Editing an antibody Fv against an IraD/Gp25-like protein

The target was the IraD/Gp25-like domain-containing protein from Sandaracinus amylolyticus.

Target sequence: MMRRGLFDRLESGARQIGEAESIVAHLHALLNARGIVDLTDLVHTLPDGMRSVELTIKKAIESHEPRLAQVSVRHLPGDDALRLDFQVQARLAADPRRALRLRTWVRLPGRFRVD

Starting antibody Fv: VH: DVQLQESGPSLVKPSQTLSLTCSVTGDSVGLWYWSWIRKFPGNRLEYMGFVGDDGSTYYNPSLKSRISITRDTSKNQYYLDLNSVTTEDTATYYCANDDLLYWGQGTLVTVSA VL: DIVLTQSPATLSVTPGNSVSLSCRASQSIRDILHWYQQKSHESPRLLIKYASTLESGIPSRFSGSGSGTDFTLSINSVETEDFGMYFCQQDYTYNKTFGGGTKLEIK

None of these binders was made or tested, so all structures and binding effects are predictions.

The first candidate, H:L31->K in CDR-H1, was predicted to impair binding. (H: and L: mark the antibody's heavy and light chains, target residues have no prefix, and each chain is numbered sequentially.) The leucine had grazed target residues Q89, A99 and R101, whereas the lysine version could not be placed reliably. A positive charge near R101 may have been unwelcome, but without a dependable structure that was only a guess. The starting design remained the baseline, the best design so far and the one on which the next edit was made.

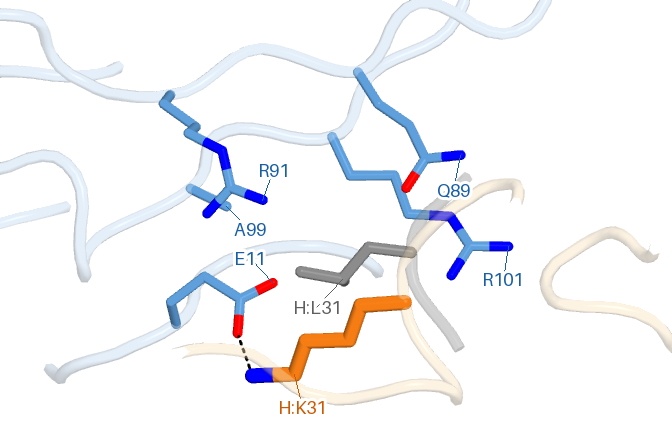
H:L31->K near Q89, A99 and R101, with the old side chain in gray, the new one in orange and target residues in blue. Throughout, dashed lines are the polar contacts of just the one model drawn; the text follows the consensus of the predictions, so the two can differ.

H:Y33->I, also in CDR-H1, was predicted to be tolerated. The tyrosine had rested against R74, and the isoleucine did the same, although H:D53 lost its hydrogen bond to Q89. Packing on this arginine apparently did not require an aromatic ring. With no advantage to offer, the edit was not kept.

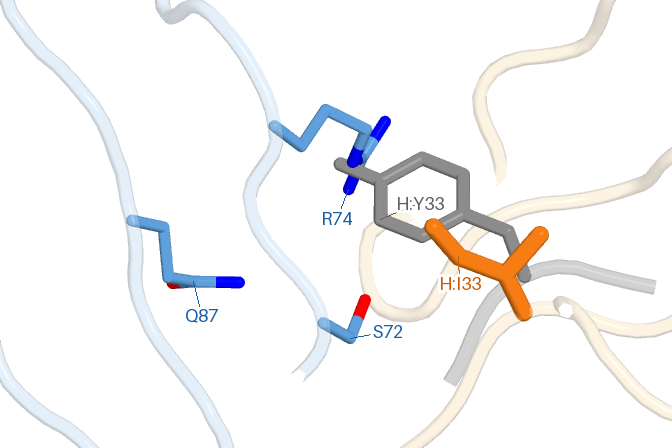
H:Y33->I beside target residues S72, R74 and Q87.

With L:R30->M in CDR-L1, computed binding stayed about level. Both side chains lay against L42, a nonpolar contact that methionine can make much as the hydrocarbon stretch of arginine does. Elsewhere, H:W32 picked up packing on A99 and a hydrogen bond to the backbone of Q70, with no net benefit. The baseline was unchanged.

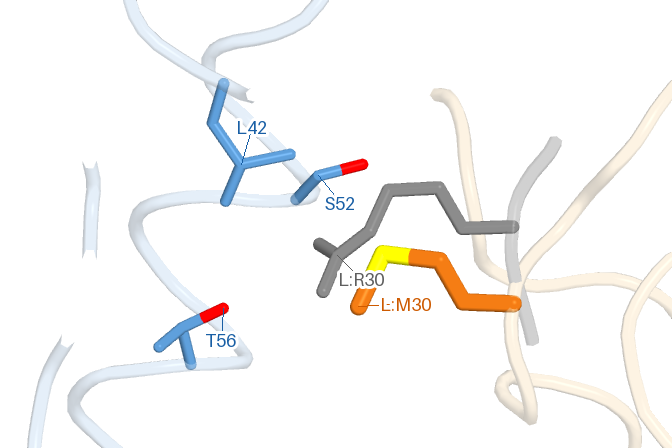
L:R30->M with target residues L42, S52 and T56.

The next candidate, H:L31->F in CDR-H1, was predicted to improve binding. Where leucine had only brushed the target, phenylalanine packed against R9, Q89, A99 and R101, and its backbone formed a hydrogen bond to Q89. The broad, flat ring probably covered more of this strand surface, where alanine and the carbon stems of the longer side chains offer nonpolar contact. This candidate became the baseline.

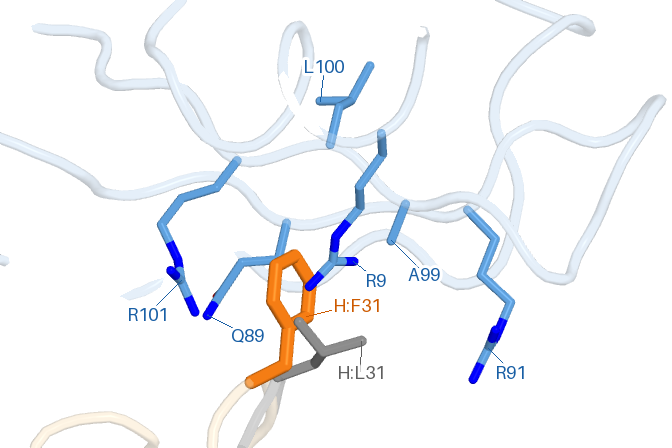
H:L31->F among target residues R9, Q89, A99 and R101.

H:L101->D in CDR-H3 made little difference to predicted binding. Neither leucine nor aspartate kept up any contact with the target, which may explain why so sharp a change in chemistry mattered so little. The hydrogen bond from H:D98 to S72 disappeared without an evident cost. Leucine was retained.

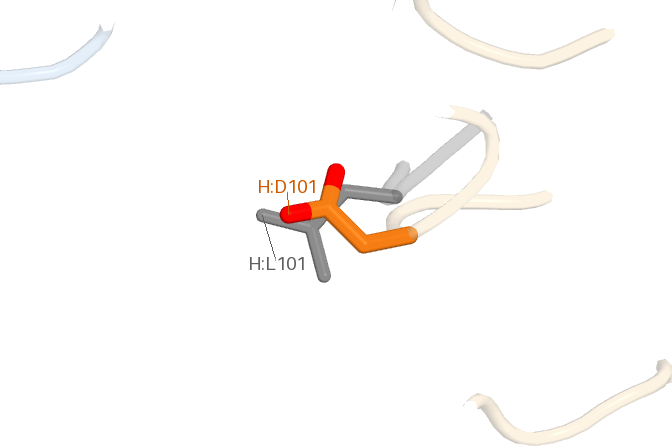
H:L101->D, with no target residue near enough to be drawn.

In CDR-H1, H:G30->D was predicted to be tolerated. Glycine had been in faint contact with R101, and aspartate formed a hydrogen bond to it through the binder's backbone, but the new charge made no salt bridge. The backbone hydrogen bond to Q89 passed from H:F31 to H:W32, while L:I32 gained packing on S52 and L55 and L:R30 lost a hydrogen bond to S52. These shifts seemed to cancel out, and the edit was set aside.

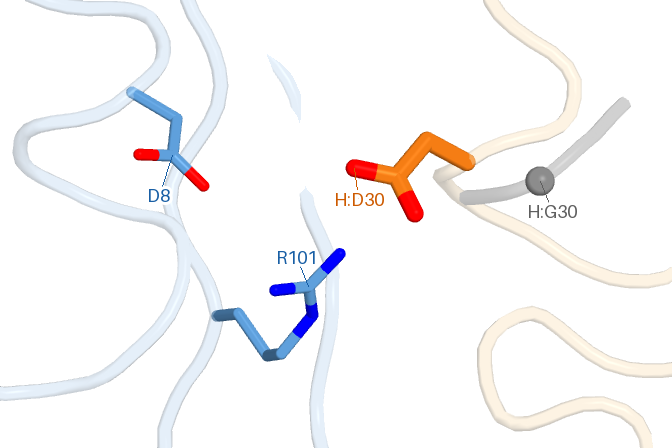
H:G30->D near target residues D8 and R101.

Computed binding went down with H:F31->Y. Tyrosine still packed against A99 and R101, but gave up the phenylalanine's packing on R9 and Q89. The backbone hydrogen bond to Q89 again moved to H:W32, L:I32 gained contact with L55, and L:R30 lost its hydrogen bond to S52. Since tyrosine differs only by a hydroxyl, the extra length or polarity probably kept the ring from seating as well. Phenylalanine stayed.

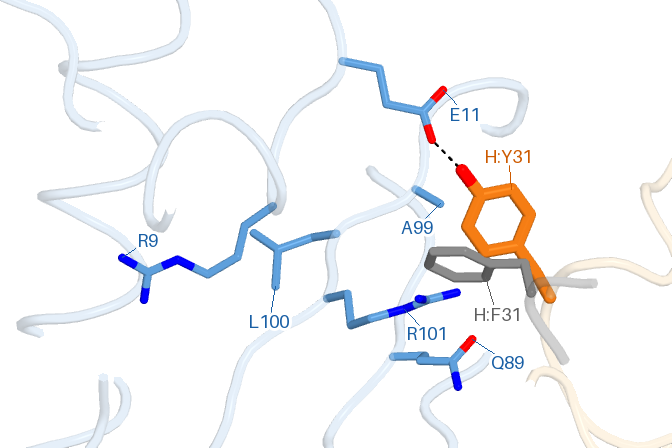
H:F31->Y with target residues R9, Q89, A99 and R101.

H:D53->S in CDR-H2 left predicted binding about the same. Aspartate had formed hydrogen bonds to Q87 and Q89 and a salt bridge with R101, of which serine preserved only the bond to Q89. Polar contacts can be worth less than they appear, because the partners must shed water to form them, and that may have applied here. The baseline kept aspartate.

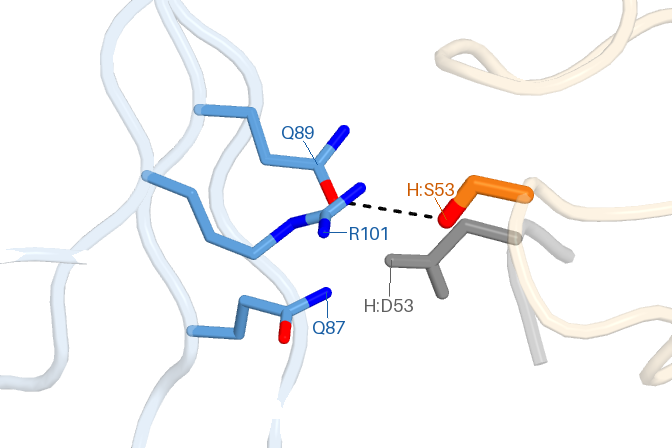
H:D53->S facing target residues Q87, Q89 and R101.

L:Y92->I in CDR-L3 was predicted to boost binding. Tyrosine had packed against S52, whereas isoleucine only skimmed R51, S52 and L55, so its own contacts did not explain the gain. Around it, L:D91 acquired a backbone hydrogen bond to R51, and packing on L55 passed from L:Y50 and L:D91 to L:I32. The smaller side chain may have let the neighboring loops settle more favorably on the target helix. The edit joined H:F31 in the baseline.

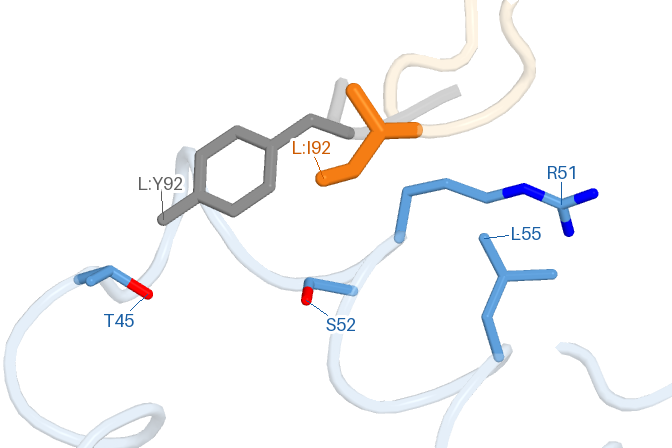
L:Y92->I beside target residues R51, S52 and L55.

At the adjacent position, L:D91->E was predicted to be tolerated. Glutamate maintained the salt bridge with R51 and packed against L55, but lacked the aspartate's backbone hydrogen bond to R51. Lengthening the acid by one carbon appeared to be an even trade, and the edit was not carried forward.

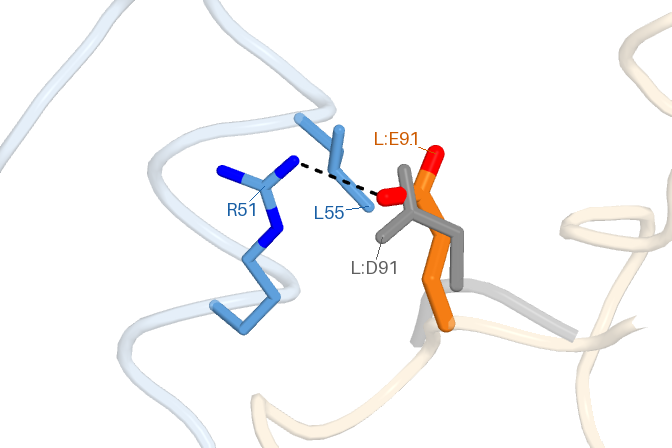
L:D91->E with target residues R51 and L55.

Predicted binding was weaker after L:D31->L in CDR-L1. The aspartate had formed a salt bridge with K59, and leucine found no lasting contact in its place. The salt bridge between H:D99 and K58 also went, as did the hydrogen bonds from L:R30 to S52 and T56. The acid probably both complemented the lysine and helped position the antibody along this helix, and it remained in the baseline.

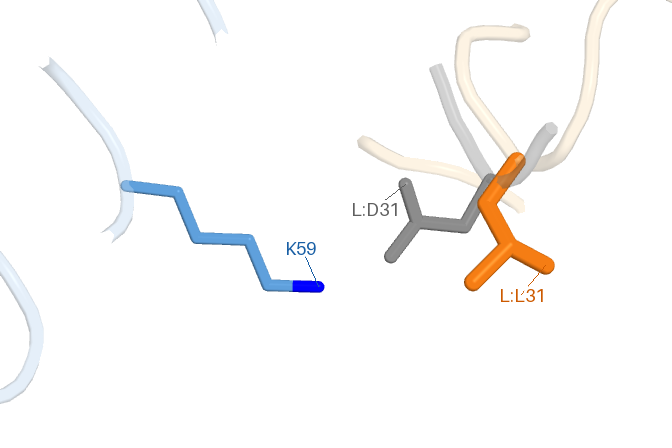
L:D31->L next to target residue K59.

L:Y94->P in CDR-L3 was predicted to be damaging. Tyrosine had lain against R51 and E54 and formed a hydrogen bond to E54, while proline did not consistently reach the target. Its short ring has no polar group to offer, and it may also have constrained the loop's backbone. The edit was dropped.

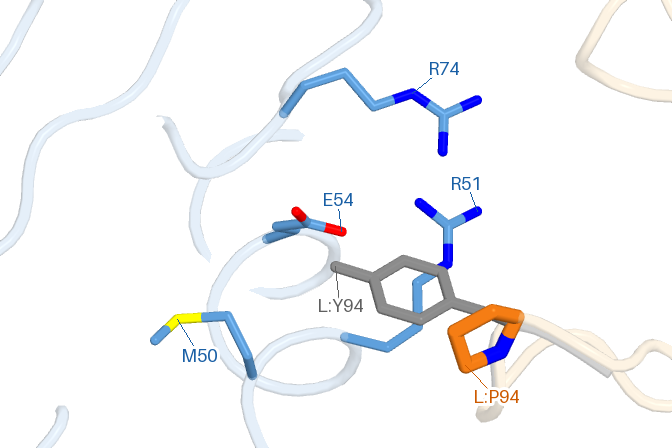
L:Y94->P near target residues M50, R51 and E54.

Another edit at that position, L:Y94->L, was predicted to diminish binding. Leucine made only glancing contact with R51 and lost both the packing and the hydrogen bond at E54. This suggested that the trouble with proline went beyond stiffness, and that the site favored the reach and hydroxyl of tyrosine, although these candidates did not separate the two features. Tyrosine was kept.

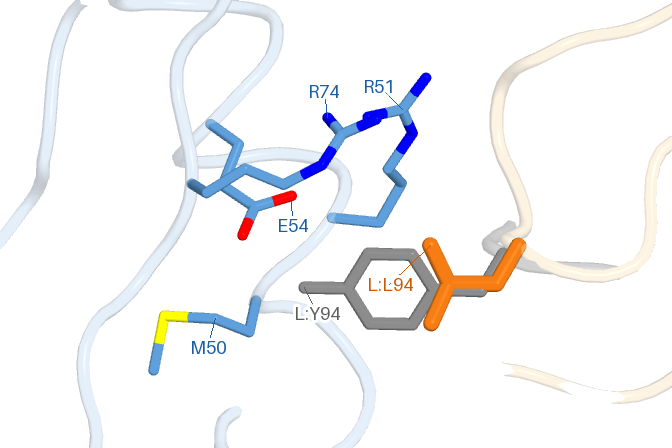
L:Y94->L alongside target residues M50, R51 and E54.

Computed binding hardly moved with H:D53->Y in CDR-H2. Tyrosine kept a hydrogen bond to Q87 and replaced the polar contacts at Q89 and R101 with packing. In CDR-H3, H:D98 lost its hydrogen bond to S72 and H:D99 its salt bridge with K58. With an acid, a small alcohol and an aromatic residue all faring similarly, this position appeared permissive. The baseline did not change.

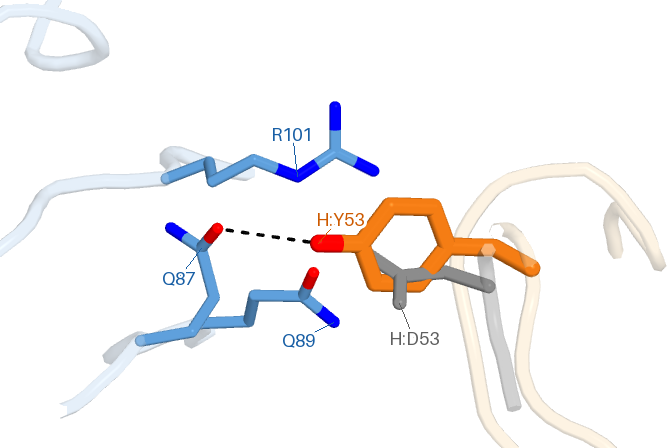
H:D53->Y with target residues Q87, Q89 and R101.

L:I32->D in CDR-L1 was predicted to be advantageous. Aspartate preserved the isoleucine's packing on L55 and added a salt bridge with K59, the lysine already paired with L:D31. Meanwhile, L:R30 exchanged a hydrogen bond to S52 for packing, and L:D91 lost its salt bridge and backbone hydrogen bond to R51. Better charge pairing around K59 probably outweighed those losses. This candidate became the new baseline.

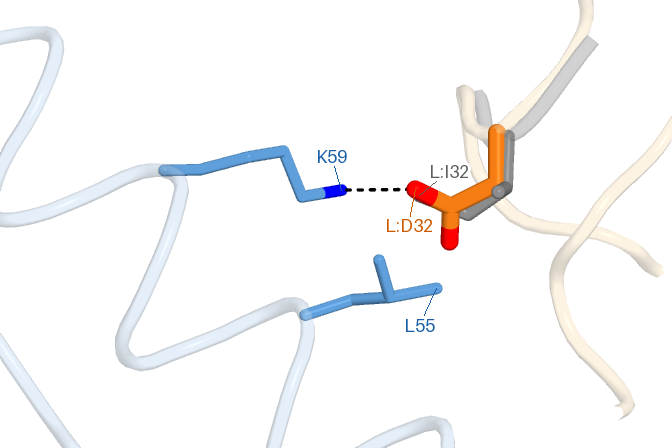
L:I32->D beside target residues L55 and K59.

At the same site, L:D32->S was predicted to impair binding. Serine sat at the edge of contact with L55 and K59, with neither firm packing nor a salt bridge, and L:R30 lost its packing on S52 and hydrogen bond to T56. Being small and polar was evidently not enough, which supported a role for the negative charge. Aspartate stayed.

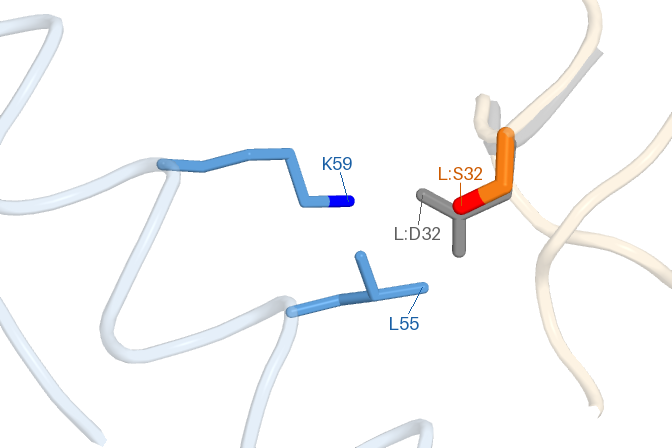
L:D32->S with target residues L55 and K59.

With H:F31->Q in CDR-H1, predicted binding was weaker. In this baseline, phenylalanine packed against Q89, A99, L100 and R101 and made its backbone hydrogen bond to Q89. Glutamine merely brushed Q89 and R101, and new packing of H:W32 on S72 did not compensate. A flexible polar side chain seemed a poor substitute for the nonpolar ring, and the edit was discarded.

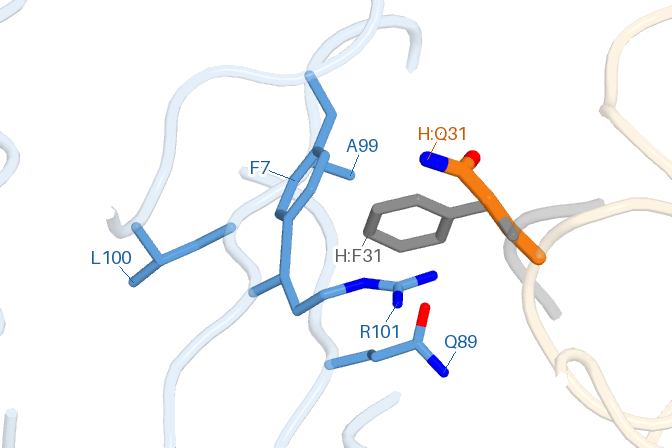
H:F31->Q among target residues Q89, A99, L100 and R101.

The best design overall carried H:L31->F + L:Y92->I + L:I32->D. Its predicted binding was far stronger than that of the starting Fv, and its interface was modelled with confidence.

Final antibody Fv: VH: DVQLQESGPSLVKPSQTLSLTCSVTGDSVGFWYWSWIRKFPGNRLEYMGFVGDDGSTYYNPSLKSRISITRDTSKNQYYLDLNSVTTEDTATYYCANDDLLYWGQGTLVTVSA VL: DIVLTQSPATLSVTPGNSVSLSCRASQSIRDDLHWYQQKSHESPRLLIKYASTLESGIPSRFSGSGSGTDFTLSINSVETEDFGMYFCQQDITYNKTFGGGTKLEIK

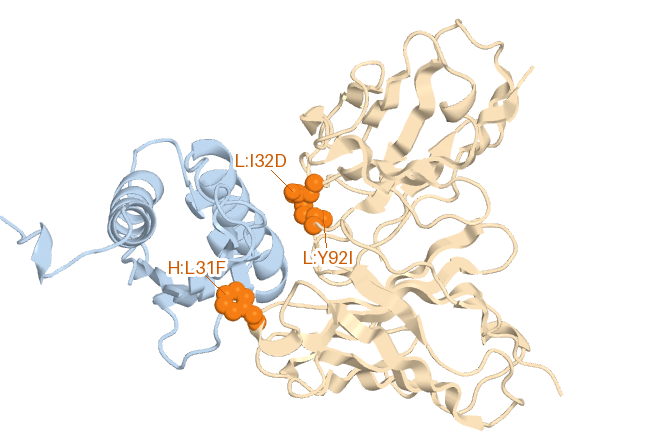
The final complex, with the target in pale blue, the binder in pale orange and the side chains that differ from the start as orange spheres.

On the target's strands, the predictions favored a nonpolar aromatic ring at H:31, lying across Q89, A99, L100 and R101. Leucine did less well, and the polar or charged alternatives tyrosine, glutamine and lysine were ones to avoid. Along the helix, they favored acids at both L:31 and L:32 to pair with K59, and tyrosine at L:94 to reach R51 and E54. Leucine at L:31, serine at L:32, and proline or leucine at L:94 all lowered computed binding. Isoleucine was preferred to tyrosine at L:92, perhaps through its effect on neighboring residues.

The modelled interface also included salt bridges from H:D27 to R91, H:D98 to R74 and H:D99 to K58, with H:W32 against Q89, A90 and R91 and L:Y50 against K59, although no edit probed their importance. Positions H:30, H:33, H:53, H:101, L:30 and L:91 accepted the substitutions tried without benefit. Overall, the predictions favored meeting this largely basic surface with acids around K59 and a well-fitted aromatic residue on each of the strand and helix patches.